# A minibinder against a Pseudomonadota transposase family protein

The starting design is a 68-residue, four-helix minibinder that lies against a largely hydrophobic surface of its target, a transposase family protein from Pseudomonadota. All structures and binding effects here are computed estimates that await experimental testing.

Target sequence: MTAKVFEAALGIGAPWSVGAVEFDEATEVLTVPVDFKPGTRFKVSGQEELHPVHDTVVKTYRHLNFFQHECYLKVRTPRVKLGDGSVRLVEPDFAGRLSGFTLLFEALVLMLSQQMPFAAVARIVGESAYRCMQVCNR

Starting design: MTREEFIELGKKITDKFAGGDEEILKRVLKKIDSYTDEEIEALGKAYEMLVEIYGEEPTEAFYLMLLQ

Predicted starting complex, target first:
């Protein structure tokens, strides 16, 4: 349920999926695990040959604030072994789109601030008035 | 966008991204009810502008998160 919303919002699709979203009550931080379907074969940029997964590295992306919470994507990122023996990291195709949600949030804050006081903007977007003011002072 | 139109948007995006889940829909409708008519108008105008800039699906998903 919550995973599908994160997938749509972040442009994450097959072979990638969002796992169980974790909330740490002590820090109020959301962790969004992202994984790929077992058995998926990947290609590196500029090549057409598909390779099986050699191993994986978890990459953490910090670009997201989901309203009142800091959010980190932890992406289990594959590496593939090429014909020359070199091992290359395969960047997920959605990685370039992860900043888009921050842009949506900031644009909404700017639009609402033209219509209402920052206290109202903060209430609607679930963020501090300070954070909303920082967006508008850029 | 009228309040009635915004409510229909909330229902549509809940159906689309959450399978019409009743608990999610209750939260969405409760959140919409908490907004003044002026706030609804601003949110609806912003929605339409964001759709033009960023596309419908990203904006829909963003609003479903916003309204919970």
């Amino acid at each position: 349920m919550t995973a599908k919303v994160f997938e749509a919002a972040l442009g994450i699709g097959a072979p990638w999926s969002v796992g169980a979203v974790e909330f740490d009550e002590a820090t109020e931080v959301l962790t969004v695990p992202v994984d790929f379907k077992p058995g998926t074969r990947f290609k590196v940029s500029g090549q057409e040959e598909l390779h099986p997964v050699h191993d994986t590295v978890v990459k953490t992306y910090r670009h997201l604030n989901f309203f009142q919470h800091e959010c980190y994507l932890k992406v289990r990122t594959p590496r593939v072994k090429l014909g020359d023996g070199s091992v290359r990291l395969v960047e997920p195709d959605f990685a370039g789109r992860l900043s888009g949600f921050t842009l949506l949030f900031e644009a909404l804050v700017l639009m609402l601030s033209q219509q209402m006081p920052f206290a109202a903007v903060a209430r609607i977007v679930g963020e501090s008035a300070y954070r909303c003011m920082q967006v508008c002072n850029r | 966008m009228t309040r009635e139109e915004f409510i229909e948007l909330g229902k549509k995006i809940t159906d689309k991204f959450a399978g019409g889940d009743e608990e999610i829909l209750k939260r969405v409708l409760k959140k919409i009810d908490s907004y003044t008519d002026e706030e609804i108008e601003a949110l609806g105008k912003a929605y339409e502008m964001l759709v033009e800039i960023y596309g419908e699906e990203p904006t829909e998903a963003f609003y479903l998160m916003l309204l919970q």

Binder helix 3 runs along the target's helical residues from Leu103 to Ile124. Helix 4 meets the target's N-terminal helix, the loop bearing Phe66 and Phe67, and the patch around Leu108. Mutations always refer to the binder, and each variant is built on and compared with the working design, the best so far.

## The helix 3 and helix 4 faces

A42V/L43K alters helix 3, where Ala42 touches target Gln115 and Leu43 rests against target Leu112 and Ile124. If these mutations are made, the binder is predicted to bind far worse. No reliable pose emerges. Lysine probably brings charge into a nonpolar contact, although valine, a poorer helix former than alanine, may contribute.

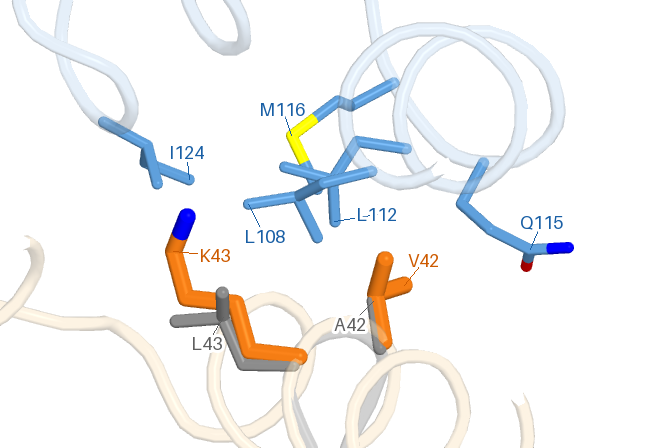
A42V/L43K overlaid on the earlier pose near target Leu112, Gln115 and Ile124, with old side chains gray, new ones orange and target residues blue. Only one of the repeated predictions is pictured each time, with dashes for its possible hydrogen bonds; the text goes by what most predictions agree on, which may be fewer bonds.

E39F/A42L/F62I replaces Glu39, which forms a salt bridge with target Arg123, Ala42 beside target Gln115, and Phe62, which sits among target Phe67, Phe101, Leu104, Phe105 and Leu108. Versus the working design, this variant is probably a much weaker binder. Its placement is uncertain. Losing both a charge pair and a central aromatic ring could explain this.

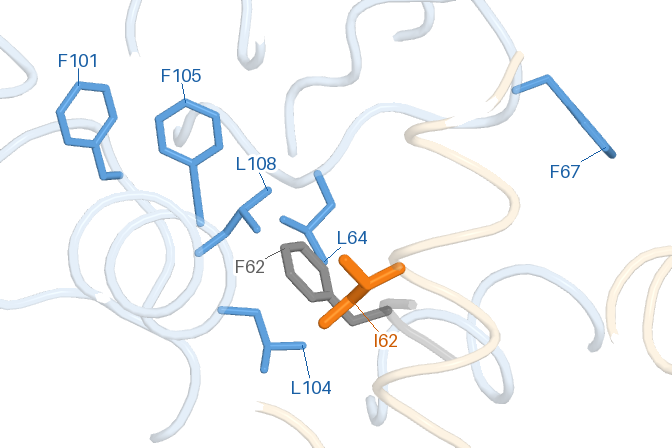
F62I with target Phe67, Phe101, Leu104, Phe105 and Leu108.

L64Q/M65Q/L66I changes the end of helix 4. Binder Leu64 grazes target Val5, Met65 contacts target Val5, Phe6, Phe66 and Phe67, and Leu66 meets target Phe67, Leu108 and Val125. After these mutations, the modelled binder holds the target more loosely. Gln64 has no persistent partner, Gln65 lies against target Leu64, and Ile66 makes only glancing contacts. Binder contacts with target Ala8 and Ala9 also disappear, suggesting that polar and branched replacements cover this hydrophobic surface poorly.

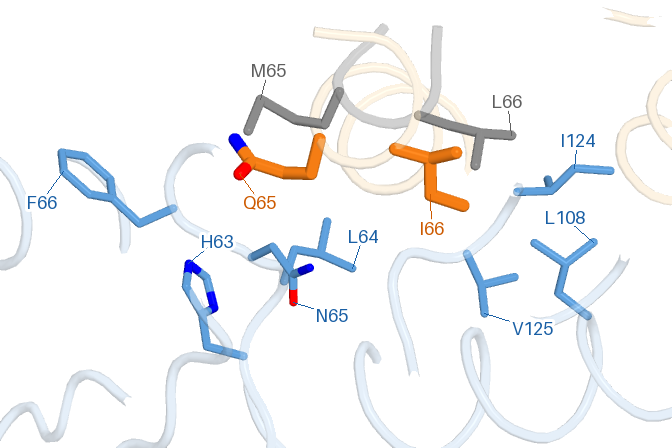
M65Q/L66I with target Leu64, Phe66, Leu108, Ile124 and Val125.

I24L/F62Y involves Ile24 of helix 2, which touches target Met1, and Phe62 in its aromatic and leucine-rich patch. Predicted binding is stronger, and this becomes the working design. Leu24 brushes target Val5, while Tyr62 retains target Phe101, Leu104, Phe105 and Leu108. Tyrosine preserves the ring and adds a hydroxyl, but the contacts do not clearly explain the gain.

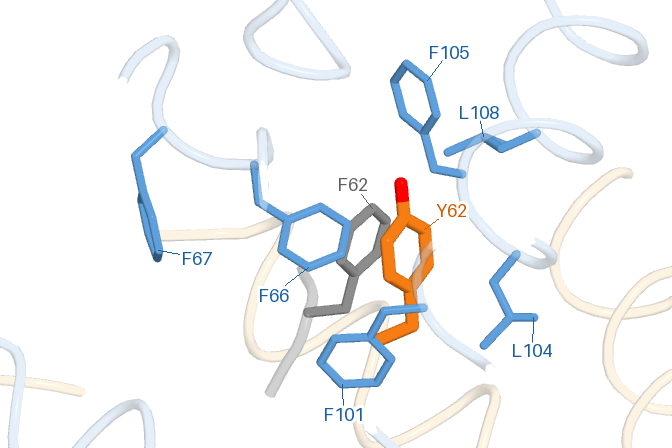
F62Y with target Phe101, Leu104, Phe105 and Leu108.

S34W/M49W/A61I enlarges Ser34, which has no lasting target contact, Met49 on target Met111, and Ala61 against target Ala9 and Phe101. In this variant, computed recognition of the target is far poorer. The complex cannot be modelled with confidence. Crowding is plausible, particularly where a small alanine lets two helices approach closely.

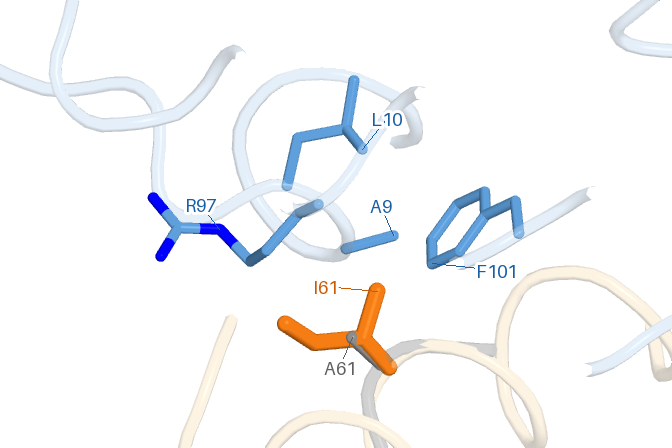
A61I overlaid on the earlier pose with target Ala9, Leu10, Arg97 and Phe101.

## The binder's C-terminal end and its surroundings

S34E/M65F changes the noncontacting Ser34 and Met65, which now touches target Phe6, Ala9, Phe66 and Phe101. With these mutations, the binder is expected to bind worse. Glu34 stays clear of the target, while Phe65 gains target Val5 and His63 and loses Phe101. These contacts offer no obvious explanation, and either mutation could be responsible.

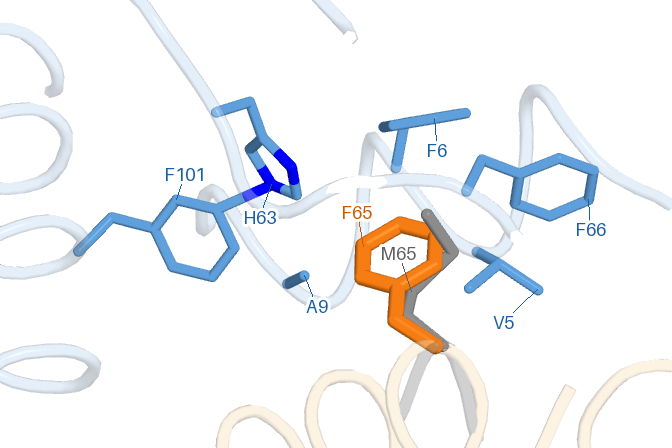
M65F with target Val5, Phe6, Ala9, His63, Phe66 and Phe101, the old binder overlaid on the new pose.

F17L/P58D replaces Phe17 of helix 1, which lies on target Ala8, and Pro58, which skims target Phe101 and Leu104. Against the working design, this variant is probably a far weaker binder. No dependable pose is found. Aspartate may place charge too near nonpolar groups, and leucine may not fill the space left by the ring.

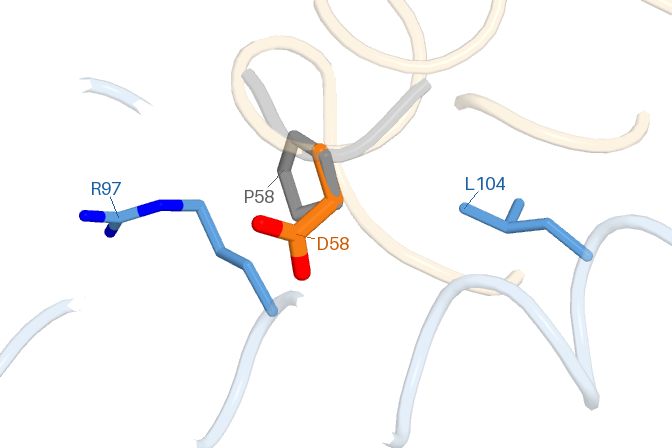
P58D overlaid on the earlier pose with target Arg97 and Leu104.

Y54F/M65F/Q68I changes Tyr54 on target Leu103 and Leu104, Met65 beside target Phe6 and Phe66, and the terminal Gln68, which only brushes target Val5. After these mutations, the binder is predicted to hold on more tightly, and all three are carried forward.

Phe54 adds target Ala107, Phe65 spans target Val5, Phe6, Ala9, His63, Leu64 and Phe66, and Ile68 meets target Phe66 and Phe67. Binder Leu24 and Arg27 also reach target Phe67, although some contacts with target Phe101 and Ile124 are lost. Broader nonpolar coverage of the loop probably helps. Since M65F also appears in a weaker variant, it cannot take the credit alone.

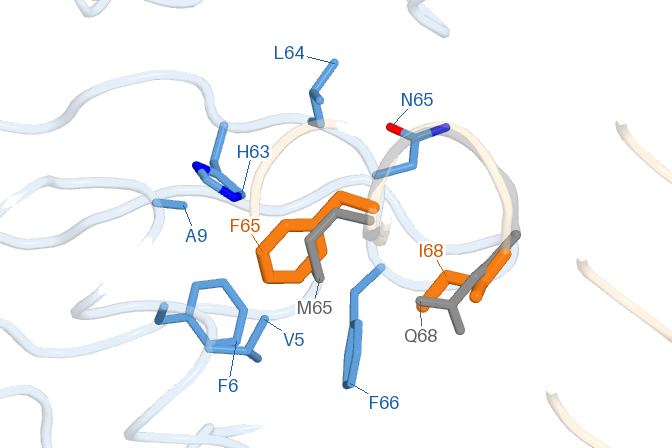
M65F/Q68I with target Val5, Phe6, Ala9, His63, Leu64 and Phe66, the old binder overlaid on the new pose.

F17I/E57L/F65H alters Phe17 against target Val5 and Ala8, Glu57 on target Ala8, and Phe65 between the target's N-terminal helix and loop. Computed binding is much weaker. The binder's position is unresolved. Histidine is smaller and more polar than phenylalanine and may suit this pocket poorly, though the other mutations could also matter.

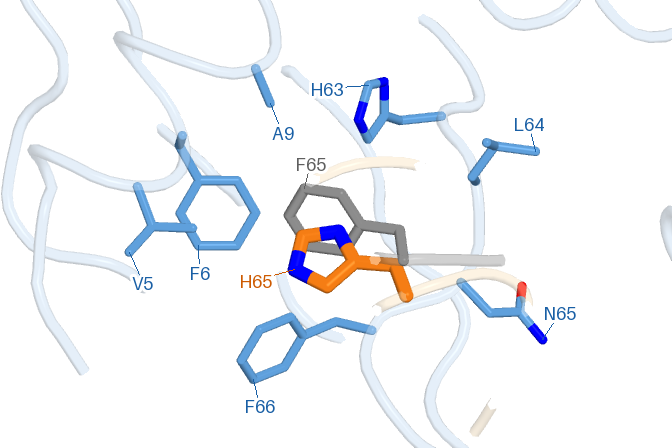
F65H with target Val5, Phe6, Ala9, His63, Leu64 and Phe66.

F17H/L66K again replaces Phe17, along with Leu66, now surrounded by target Leu64, Leu108, Ile124 and Val125. Predicted recognition is far poorer than in the working design. No convincing complex forms in the model. Lysine would likely lose hydration among these aliphatic side chains without gaining a compensating charge.

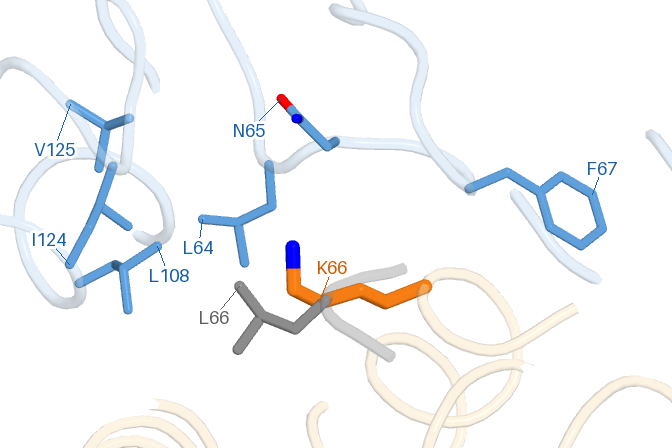
L66K with target Leu64, Leu108, Ile124 and Val125.

## The aromatic contacts and the interface rim

R27V/Y62V shortens Arg27, which lies against target Phe67, and Tyr62. The tyrosine now touches target His63, Leu64, Leu104, Phe105 and Leu108 and hydrogen-bonds to the Phe105 backbone. If both become valine, the binder is predicted to bind far worse. No trustworthy pose results. Valine presumably lacks the reach of either residue, and it has no hydroxyl for the hydrogen bond.

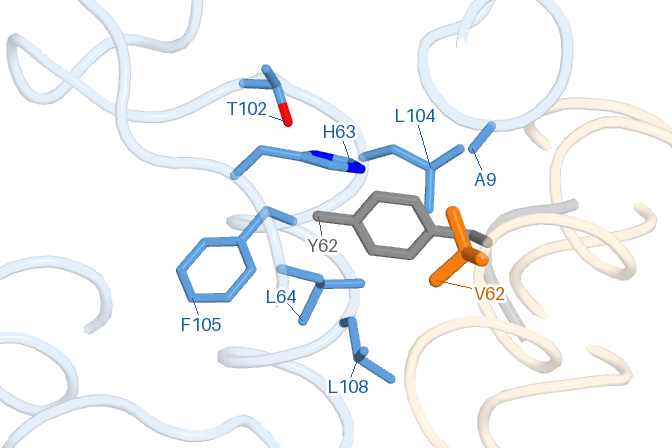
Y62V with target His63, Leu64, Leu104, Phe105 and Leu108.

A61E/F65V changes Ala61, close against target Val5, Ala8 and Ala9, and Phe65 in the adjoining pocket. Versus the working design, this variant is probably much the weaker binder. Its docking is ambiguous. Glutamate may force charge into a tight nonpolar junction while valine leaves the pocket underfilled.

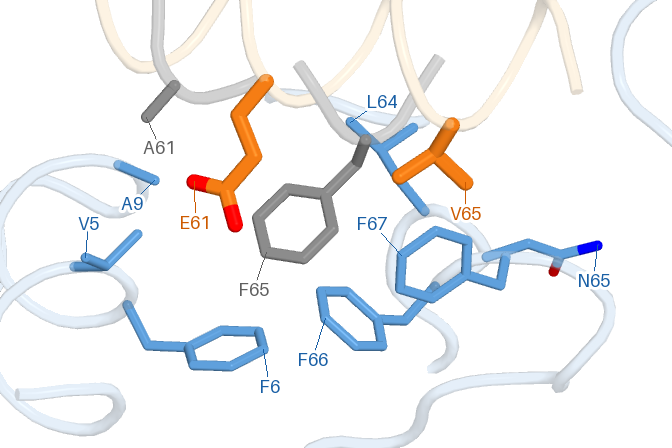
A61E/F65V with target Val5, Phe6, Ala9, Leu64 and Phe66.

F17Y/F54I modifies Phe17 on target Val5 and Ala8, and Phe54 on target Leu103, Leu104 and Ala107. After these mutations, the binder is expected to hold the target far more loosely. The model settles on no clear arrangement. Isoleucine may not cover the patch as a flat ring does, and an added hydroxyl at binder position 17 may also be unfavorable.

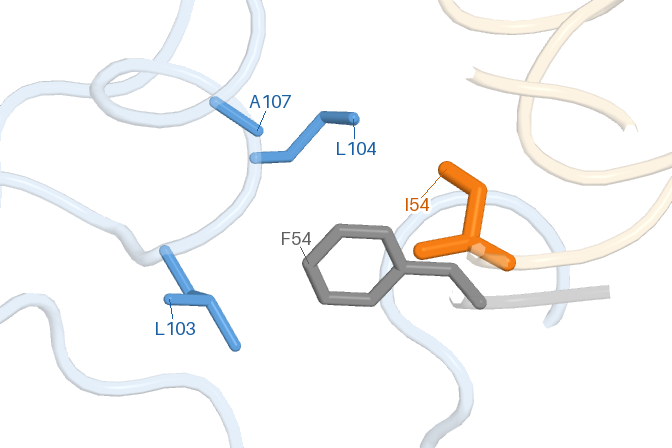
F54I with target Leu103, Leu104 and Ala107.

E57K/Y62A reverses the charge of Glu57 beside target Ala8 and removes the Tyr62 ring with its hydrogen bond. Modelled binding is weaker. Lys57 still touches target Ala8, but Ala62 keeps only target Leu104. Binder Leu50 loses target Leu104, while binder Tyr63 gains target Leu108. The missing ring is the likelier cause, although the penalty is milder than in the variants with valine or isoleucine there, which carry other mutations too.

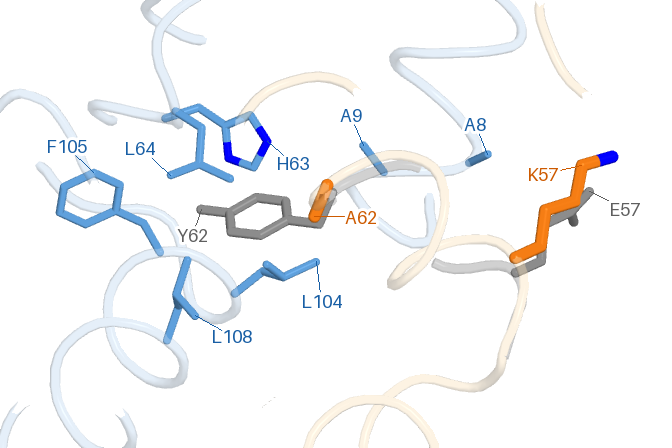
E57K/Y62A with target Ala8, His63, Leu64, Leu104, Phe105 and Leu108.

M49K/T59V changes Met49 on target Met111 and Thr59, which makes no sustained target contact. In this variant, predicted recognition improves, and it becomes the working design. Lys49 still lies on target Met111, and Val59 remains out of contact. Lysine's hydrocarbon stem can stand in for methionine with its charge in solvent, but the contacts do not account for the improvement.

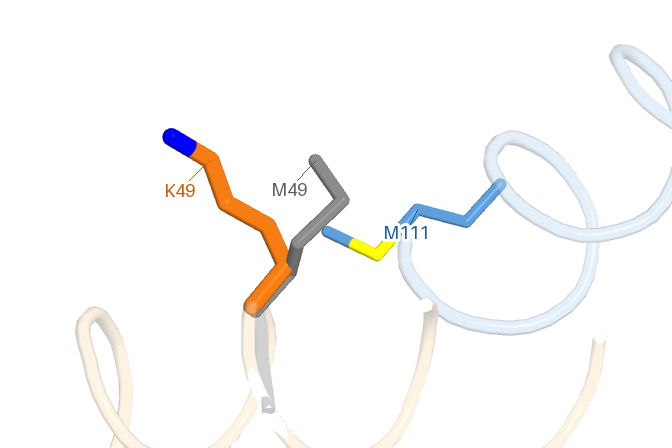
M49K with target Met111.

E57W/F65W enlarges Glu57 beside target Ala8 and Phe65 in its pocket. With both mutations, the binder is expected to bind far worse. Trp57 keeps target Ala8, while Trp65 reaches target Cys71 and hydrogen-bonds to the backbone of target Leu64 and Asn65. However, binder Tyr62 loses target Phe105, including the hydrogen bond, and binder Phe17 loses target Ala8. The larger rings appear to gain local contacts by unseating neighboring ones.

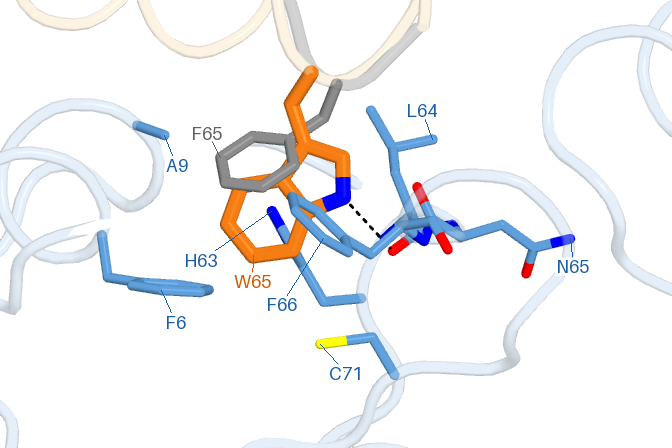
F65W with target Phe6, His63, Leu64, Asn65, Phe66 and Cys71.

F54I/A61E replaces Phe54 on target Leu103, Leu104 and Ala107, and Ala61 against target Ala8 and Ala9. Compared with the working design, this variant is probably a far weaker binder. Its pose is again indeterminate. Both mutations occur in other strongly disfavored variants, consistent with lost ring coverage and buried charge, but neither is tested alone.

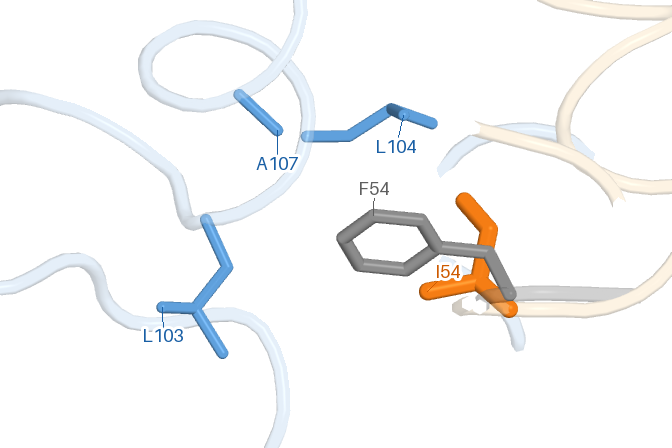
F54I overlaid on the earlier pose with target Leu103, Leu104 and Ala107.

## The complete interface

The best design carries I24L/M49K/Y54F/T59V/F62Y/M65F/Q68I. It has a confidently modelled interface and is predicted to bind far better than the starting design.

Final design: MTREEFIELGKKITDKFAGGDEELLKRVLKKIDSYTDEEIEALGKAYEKLVEIFGEEPVEAYYLFLLI

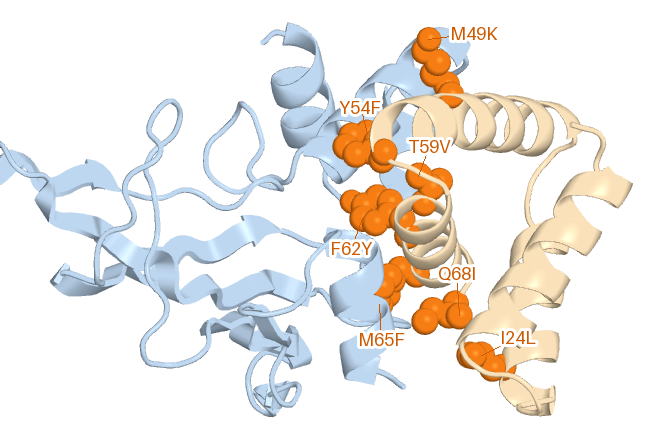
The final complex, with the target pale blue, the binder pale orange and side chains that differ from the start as orange spheres.

The predictions favor a continuous hydrophobic face on binder helices 3 and 4, though every variant combines mutations, so individual preferences remain inferences. Rings suit three binder positions: Tyr62 at target Leu104, Phe105 and Leu108, with its backbone hydrogen bond, Phe65 between target Phe6 and Phe66, and Phe54 over target Leu103 and Ala107. Binder Leu43, Leu50 and Leu66 supply the aliphatic core, and Ala42 and Ala61 stay small where helices meet.

Around this core, the favored design keeps Phe17 by target Val5 and Ala8, covers target Phe67 with Leu24, Arg27 and Ile68, and pairs Glu39 with target Arg123. Charge appears acceptable at binder position 49. The predictions argue against charge at binder positions 43, 58, 61 and 66, small or branched replacements for the rings, and tryptophans that add bulk at the expense of existing contacts.